# A nanobody against the basic and aromatic face of a GIY-YIG protein

How does a binder hold a surface that mixes positive charge with aromatic rings? This site on a bacterial GIY-YIG domain-containing protein presents lysines and arginines beside a loop bearing phenylalanine and tryptophan. The charges call for polar partners and the rings for nonpolar cover, all in a small space.

Target sequence: MNKGLYILKIRLKEGQEIAVGALGSAYFPSGLYVYVGSAQKGLKARIKRHLARHKRLFWHIDYLLEKAEVIGIESLAGSKEKECVLSQKFCHSGGKVVMKGFGASDCSCPTHLYYLGHPSSE

Starting nanobody: QVKLEESGGGLVQAGGSLRLSCAASGSTISNFIVGWFRQAPGKEREFVADIYWSDGSTYYADSVKGRFTIYRDNYKNTVYLQMNSLKPEDTAVYYCNAGDSIIQREYWGQGTQVTVSS

Backbone model:
């Protein structure tokens, strides 16, 4: 069984307006984002689809990833319930909501995508 | 509650053909993407093909292009995968997969076995 939680670390190089399917459009500032998801089945296949550069736009995350780059992936053991807990950790750690409802399906979280700003460069 | 029911799997000789069906029930699927993944024993589940319900557009994995055809029947809410020129490496459990673009929810069928003997 390929099951668990995952975090996509995403970099948007240029701030821009992005239309996200039927959810609408919003301005996405440049910088780092995290996307929190889970899969009951096909975790690796879902992650592989997120990484594909050329795919049909369907999921909210597809519209962002057309403009942005996945720069890191973390997989964790856990249930769907823990997805919301993990997502709220980013909210409490200063993550900003750019678009309410992003990636949400059956969760009380305002979003599954958080903006973290710019990384510290050395 | 969306349910996906696959059928049409079985044993076939290399070079043969099979048609898989996936019947969707429990919701209007006009906003859905519906398709197929497969998983051979000990391997990762991999994408095969899908169809976007709203405009009928299709997409195929490179390994099946030209041999497999996905199509739909709007009246039956059913997606078909016509598999021609089957090879032993096509042996796998084939899973129907559907996504709802509005609520961002994904559904899986229980799978149907396809076995291609050489």
């Amino acid at each position: 069984m390929n099951k668990g939680l995952y975090i996509l670390k995403i970099r948007l190089k240029e701030g821009q307006e992005i239309a996200v399917g039927a959810l609408g459009s919003a301005y996405f500032p440049s910088g780092l984002y995290v996307y929190v998801g889970s899969a009951q089945k096909g975790l690796k296949a879902r992650i592989k689809r997120h990484l594909a550069r050329h795919k049909r736009l369907f999921w909210h995350i597809d519209y962002l990833l057309e403009k942005a780059e996945v720069i890191g992936i973390e997989s964790l053991a856990g249930s769907k319930e823990k997805e919301c807990v993990l997502s709220q950790k980013f909210c409490h750690s200063g993550g900003k909501v750019v678009m309410k409802g992003f990636g949400a399906s059956d969760c009380s979280c305002p979003t599954h995508l958080y903006y973290l700003g710019h990384p510290s460069s050395e | 509650q969306v349910k996906l029911e696959e059928s049409g799997g079985g044993l076939v000789q290399a070079g043969g053909s099979l048609r898989l069906s996936c019947a969707a029930s429990g919701s209007t699927i006009s906003n859905f993407i519906v398709g197929w993944f497969r998983q051979a024993p000990g391997k990762e589940r991999e994408f095969v093909a899908d169809i976007y319900w709203s405009d009928g557009s299709t997409y195929y994995a490179d390994s099946v292009k030209g041999r497999f055809t996905i199509y739909r029947d709007n009246y039956k809410n059913t997606v078909y995968l016509q598999m021609n020129s089957l090879k032993p490496e096509d042996t796998a459990v084939y899973y129907c997969n559907a996504g709802d673009s509005i609520i961002q929810r994904e559904y899986w069928g229980q799978g149907t076995q396809v076995t291609v003997s050489s």

All structures and binding outcomes here come from computation, not from experiments. Residues are numbered sequentially along each chain, not by an antibody scheme.

At the start, the binder's Ile33, Tyr52 and Ser101, from CDR1, CDR2 and CDR3 respectively, gather around target Phe58. Binder Glu44 and Glu106 form salt bridges with target Lys44 and Arg46. Each design is compared with the baseline, the best sequence so far, and changes always refer to the binder.

## CDR3 along the target's aromatic loop

Gln104Met is predicted to be severely damaging. The glutamine rests against target Trp59, His60 and Gly103 and hydrogen-bonds to the His60 backbone. Methionine has similar reach but no amide, which may be why the complex can no longer be modelled with confidence.

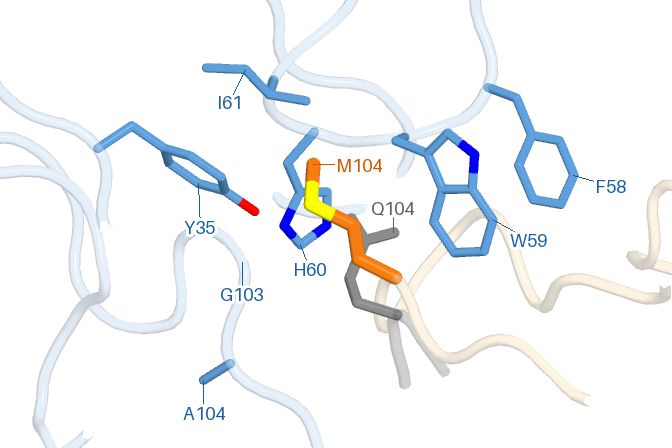
Gln104Met, overlaid on the baseline pose near target Trp59, His60 and Gly103, with the old side chain gray, the new one orange and target residues blue. The close-ups each come from a single predicted structure, whose polar contacts are dashed; the description keeps to bonds found in a majority of the models.

Gly99Phe/Ser101Gly/Glu106Val scores far below the baseline and gives no reliable pose. It adds a ring beside target Phe58 and Trp59, strips a side chain that touches Phe58, and removes the acid paired with Arg46. Any of these could be responsible.

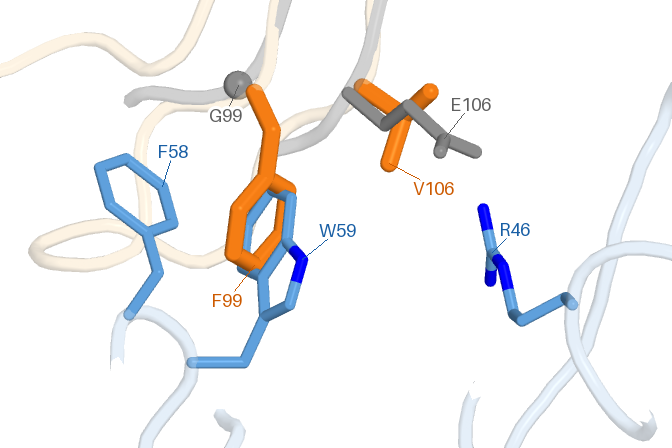
Gly99Phe and Glu106Val, overlaid on the baseline pose near target Arg46, Phe58 and Trp59.

## The loops around target Phe58

Phe32Leu, in CDR1, is predicted to be damaging, and the binder's placement becomes uncertain. The original ring only grazes target Phe58, so contacts explain little. It may help shape its own loop.

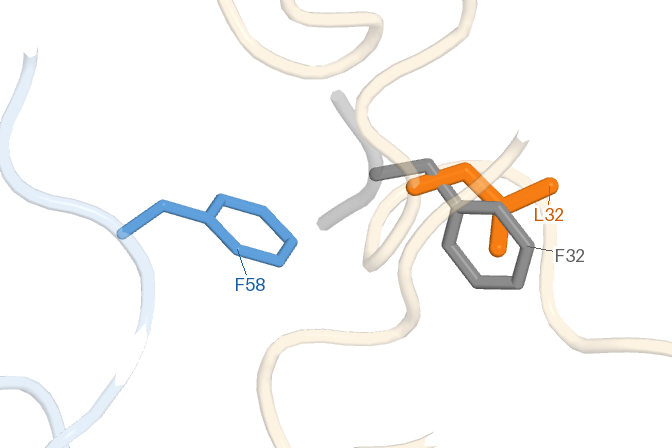
Phe32Leu beside target Phe58.

Asn31Asp/Tyr52Trp/Ser101Ile falls far below the baseline, with no dependable pose. Asn31 lies at the edge of target Phe58, while Tyr52 and Ser101 sit against it. Enlarging both close neighbours could crowd the ring, though the new charge might also contribute.

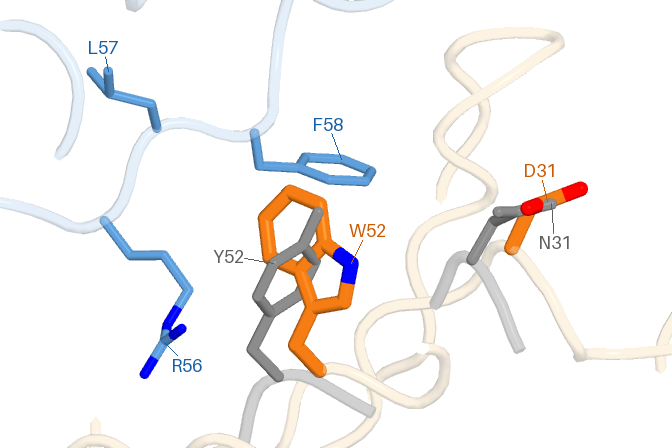
Tyr52Trp and Asn31Asp near target Arg56, Leu57 and Phe58.

Back in CDR3, Ile103Pro is predicted to do heavy damage, leaving the docking unresolved. The isoleucine only brushes target Ser105. Proline restricts the backbone and removes its NH, so it may distort the loop just before binder Gln104.

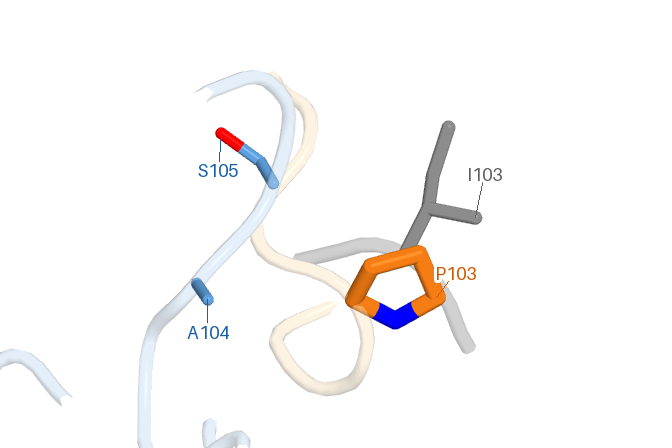
Ile103Pro, overlaid on the baseline pose near target Ala104 and Ser105.

Gly99Trp also scores far below the baseline and yields no trustworthy pose. The glycine makes faint contact with target Phe58 and Trp59. An indole might suit those rings chemically, but there may be no room, or CDR3 may need glycine's flexibility.

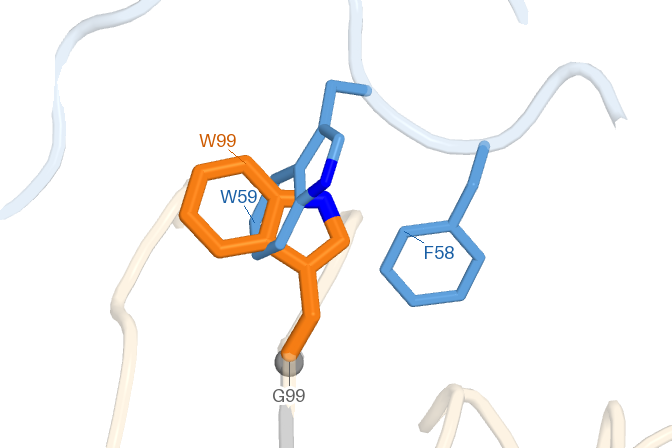
Gly99Trp, overlaid on the baseline pose near target Phe58 and Trp59.

Ile33Met is predicted to be advantageous and becomes the baseline. Isoleucine in this CDR1 position contacts target Phe58, whereas methionine reaches Trp59 as well. Binder Tyr52 also gains a hydrogen bond to the backbone of target Leu57. A longer, unbranched chain plausibly fits the rings more easily.

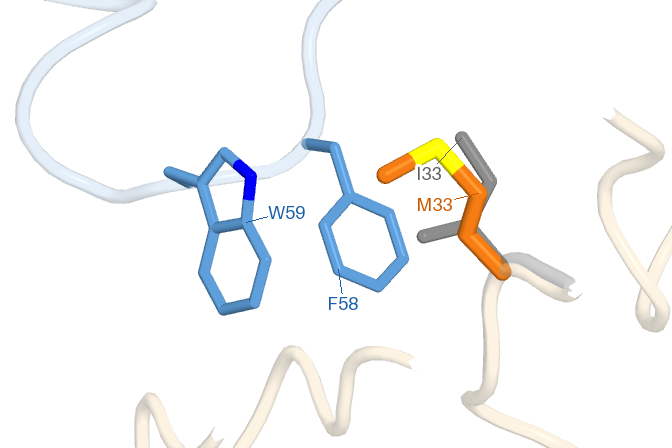
Ile33Met beside target Phe58 and Trp59.

Asp100Met, in CDR3, lands far below this new baseline, without a credible pose. The aspartate has little contact with target Phe58 and Trp59, so direct packing does not account for the loss.

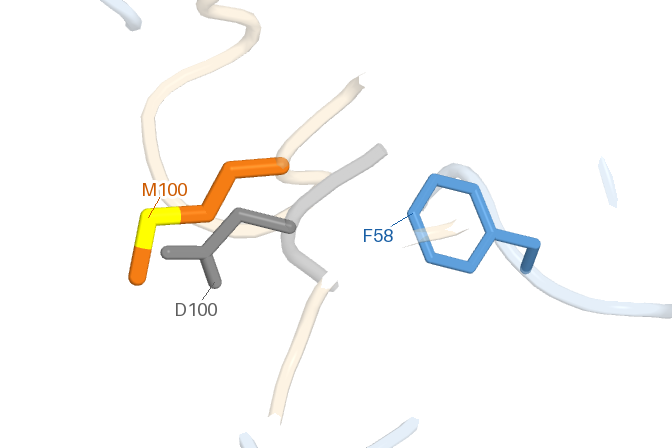
Asp100Met beside target Phe58.

Thr58Ser/Tyr59Ser/Gly99Arg is predicted to be very damaging and leaves the pose in doubt. In CDR2, binder Thr58 only skims target Arg56, and Tyr59 has no steady partner. Arginine at 99 brings bulk and positive charge toward a basic surface, making it a suspect, but its effect is not isolated.

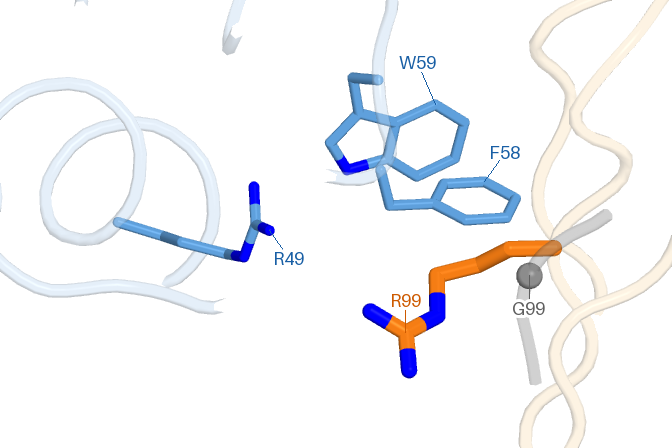
Gly99Arg near target Arg49, Phe58 and Trp59.

## The polar side chains of CDR3

Gln104Glu scores below the baseline. Glutamate keeps the contacts with target Trp59, His60 and Gly103, and even the hydrogen bond to the His60 backbone. The cost may lie in partly burying a charge. Together with the methionine result, this suggests a preference for a neutral, polar group.

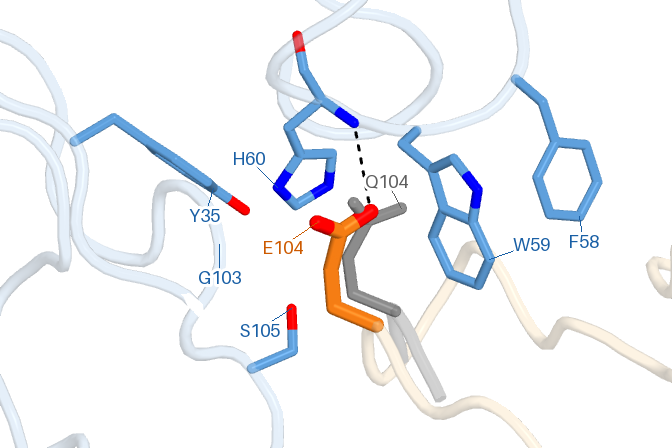
Gln104Glu among target Trp59, His60 and Gly103.

Arg105Gln is predicted to be tolerated, with no real change, and the baseline keeps arginine. A salt bridge with target Asp106 gives way to glancing contacts with Trp59, Lys80 and Ser105. That ion pair seems to add little, perhaps because water competes for it.

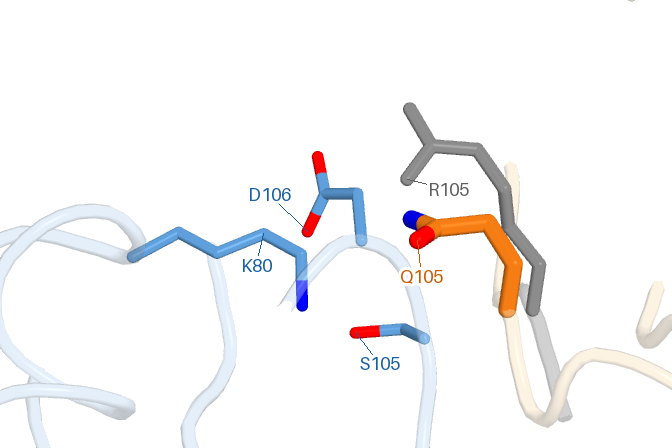
Arg105Gln near target Lys80, Ser105 and Asp106.

Ser101Asn scores above the baseline and is carried forward. Both side chains lie against target Phe58, but the surroundings adjust. Binder Gln104 gains a further hydrogen bond to target His60, and Met33 trades target Trp59 for Arg56. Binder Phe37 loses its contact with target Ala45, and Tyr52 its bond to Leu57. The slightly larger amide may seat CDR3 better.

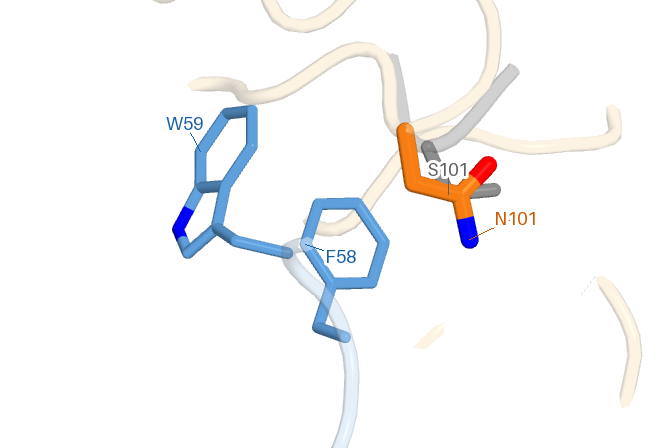
Ser101Asn beside target Phe58 and Trp59.

## Facing target Arg46 and Ser105

Glu106Ser is predicted to be damaging. Serine hydrogen-bonds to target Arg46 and touches Trp59, but the salt bridge to Arg46 is gone. A neutral hydroxyl appears to be an incomplete substitute for the carboxylate.

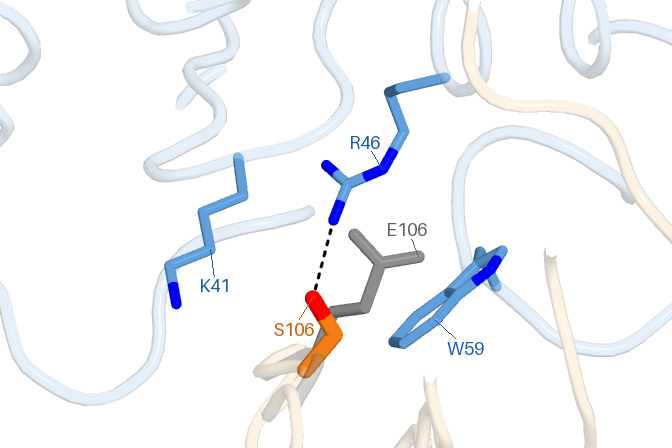
Glu106Ser near target Lys41, Arg46 and Trp59.

Glu106Tyr scores far below the baseline. The ring leans on target Arg46 and Trp59 in place of the salt bridge, and the binder shifts its position. Lost charge probably hurts both replacements, with tyrosine's bulk adding a further penalty.

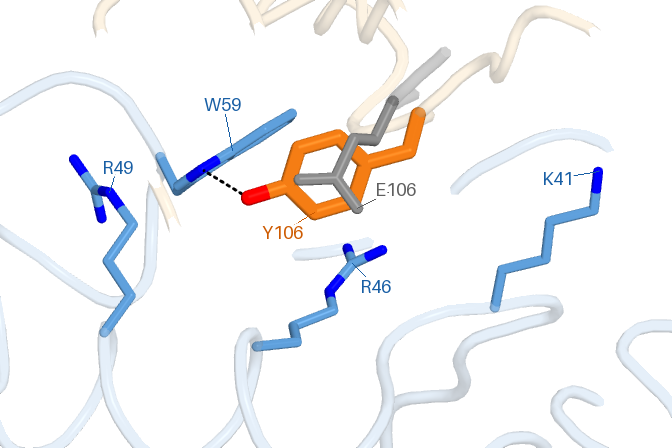
Glu106Tyr near target Arg46, Arg49 and Trp59.

Ile103Thr is predicted to be tolerated but brings no gain, so isoleucine stays. In the current baseline, its backbone hydrogen-bonds to target Ser105. Threonine only brushes Ala104 and Ser105, while binder Met33 moves from target Arg56 back to Trp59. Neither the bond nor a greasy side chain seems essential, consistent with proline having disturbed the loop's shape.

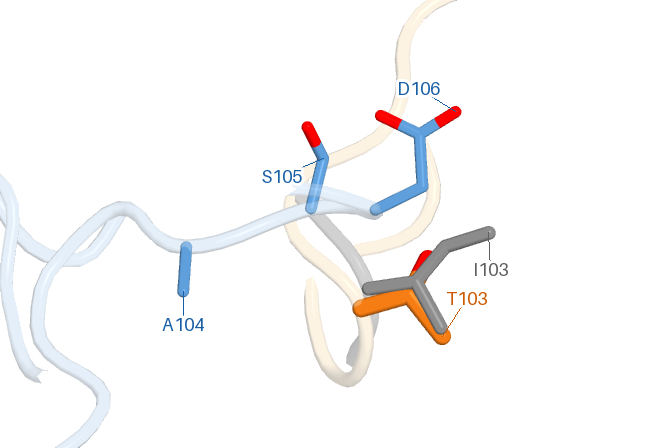
Ile103Thr near target Ala104, Ser105 and Asp106.

## Around target Arg56 and Phe58

Asp50Glu/Tyr52Leu/Tyr59Ile, all in CDR2, is predicted to be advantageous and becomes the baseline. Glutamate preserves the aspartate's salt bridge with target Arg56. Tyr52 had been touching target Arg56 and Phe58, and leucine keeps only Phe58. Tyr59 had come to rest on target Lys55 and Arg56, and isoleucine keeps only Arg56.

Binder Ser57 also gains a hydrogen bond to Arg56, and framework Trp108 gains one to the backbone of target Lys41. A longer acid with smaller neighbours may accommodate the arginine better, but no single change can take the credit.

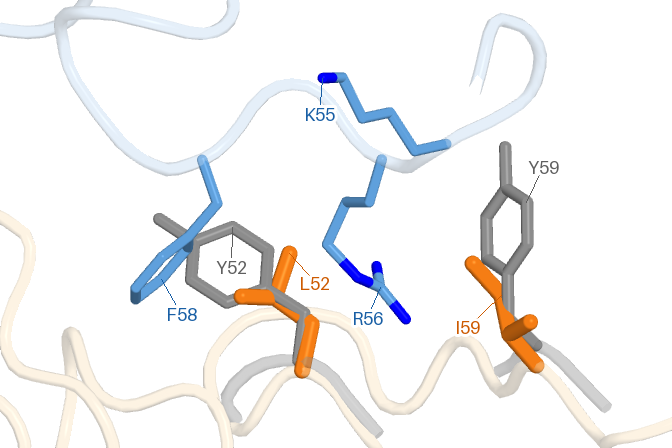
Tyr52Leu and Tyr59Ile near target Lys55, Arg56 and Phe58.

Asp100Val is predicted to be severely damaging, and no convincing pose emerges. The aspartate still makes only slight contact with target Phe58 and Trp59. Since methionine also fares badly here, the acid may support CDR3's shape or complement the site's overall positive charge.

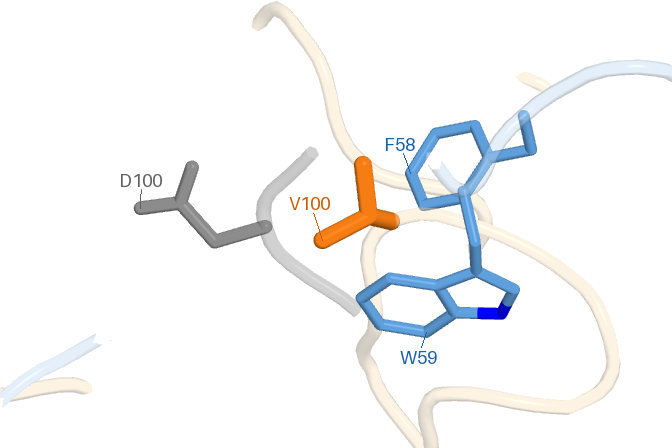
Asp100Val, overlaid on the baseline pose near target Phe58 and Trp59.

## What this target wants

The best design carries Ile33Met/Asp50Glu/Tyr52Leu/Tyr59Ile/Ser101Asn. It scores far above the starting nanobody, and its predicted interface is confident.

Final sequence: QVKLEESGGGLVQAGGSLRLSCAASGSTISNFMVGWFRQAPGKEREFVAEILWSDGSTIYADSVKGRFTIYRDNYKNTVYLQMNSLKPEDTAVYYCNAGDNIIQREYWGQGTQVTVSS

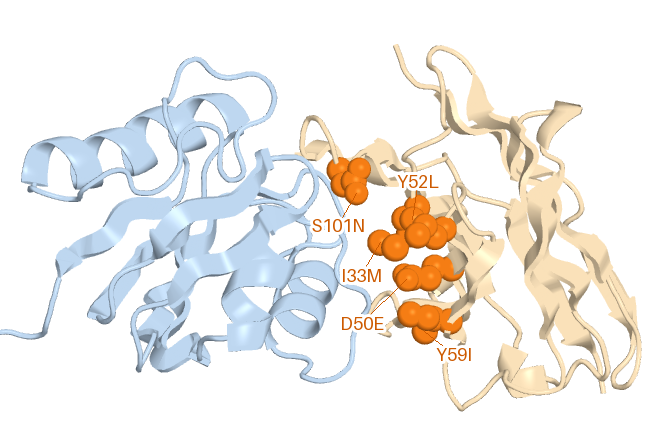
The final complex, with the target pale blue, the binder pale orange and side chains that differ from the start shown as orange spheres.

Around target Phe58, the predictions favor moderately sized side chains: flexible Met33, aliphatic Leu52 and polar Asn101, which in the final model also hydrogen-bonds to the Phe58 backbone. Target Arg56 is held by an acid at binder position 50, hydrogen bonds from Ser57, and packing from Met33 and Ile59. The choices at 50, 52 and 59 are supported only as a set.

In CDR3, the predictions favor a neutral amide at 104 for target His60 and an acid at 106 for target Arg46. They also favor keeping Gly99, Asp100 and CDR1's Phe32, despite their sparse contacts. Position 103 accepts threonine and 105 accepts glutamine. Framework Phe37, Glu44 and Trp108 meet target Ala45, Lys44 and Lys41 respectively, though their importance is untested.

The changes to avoid, by these predictions, are bulk at 99, a hydrophobic residue at 100, proline at 103, methionine or glutamate at 104, and loss of the negative charge at 106.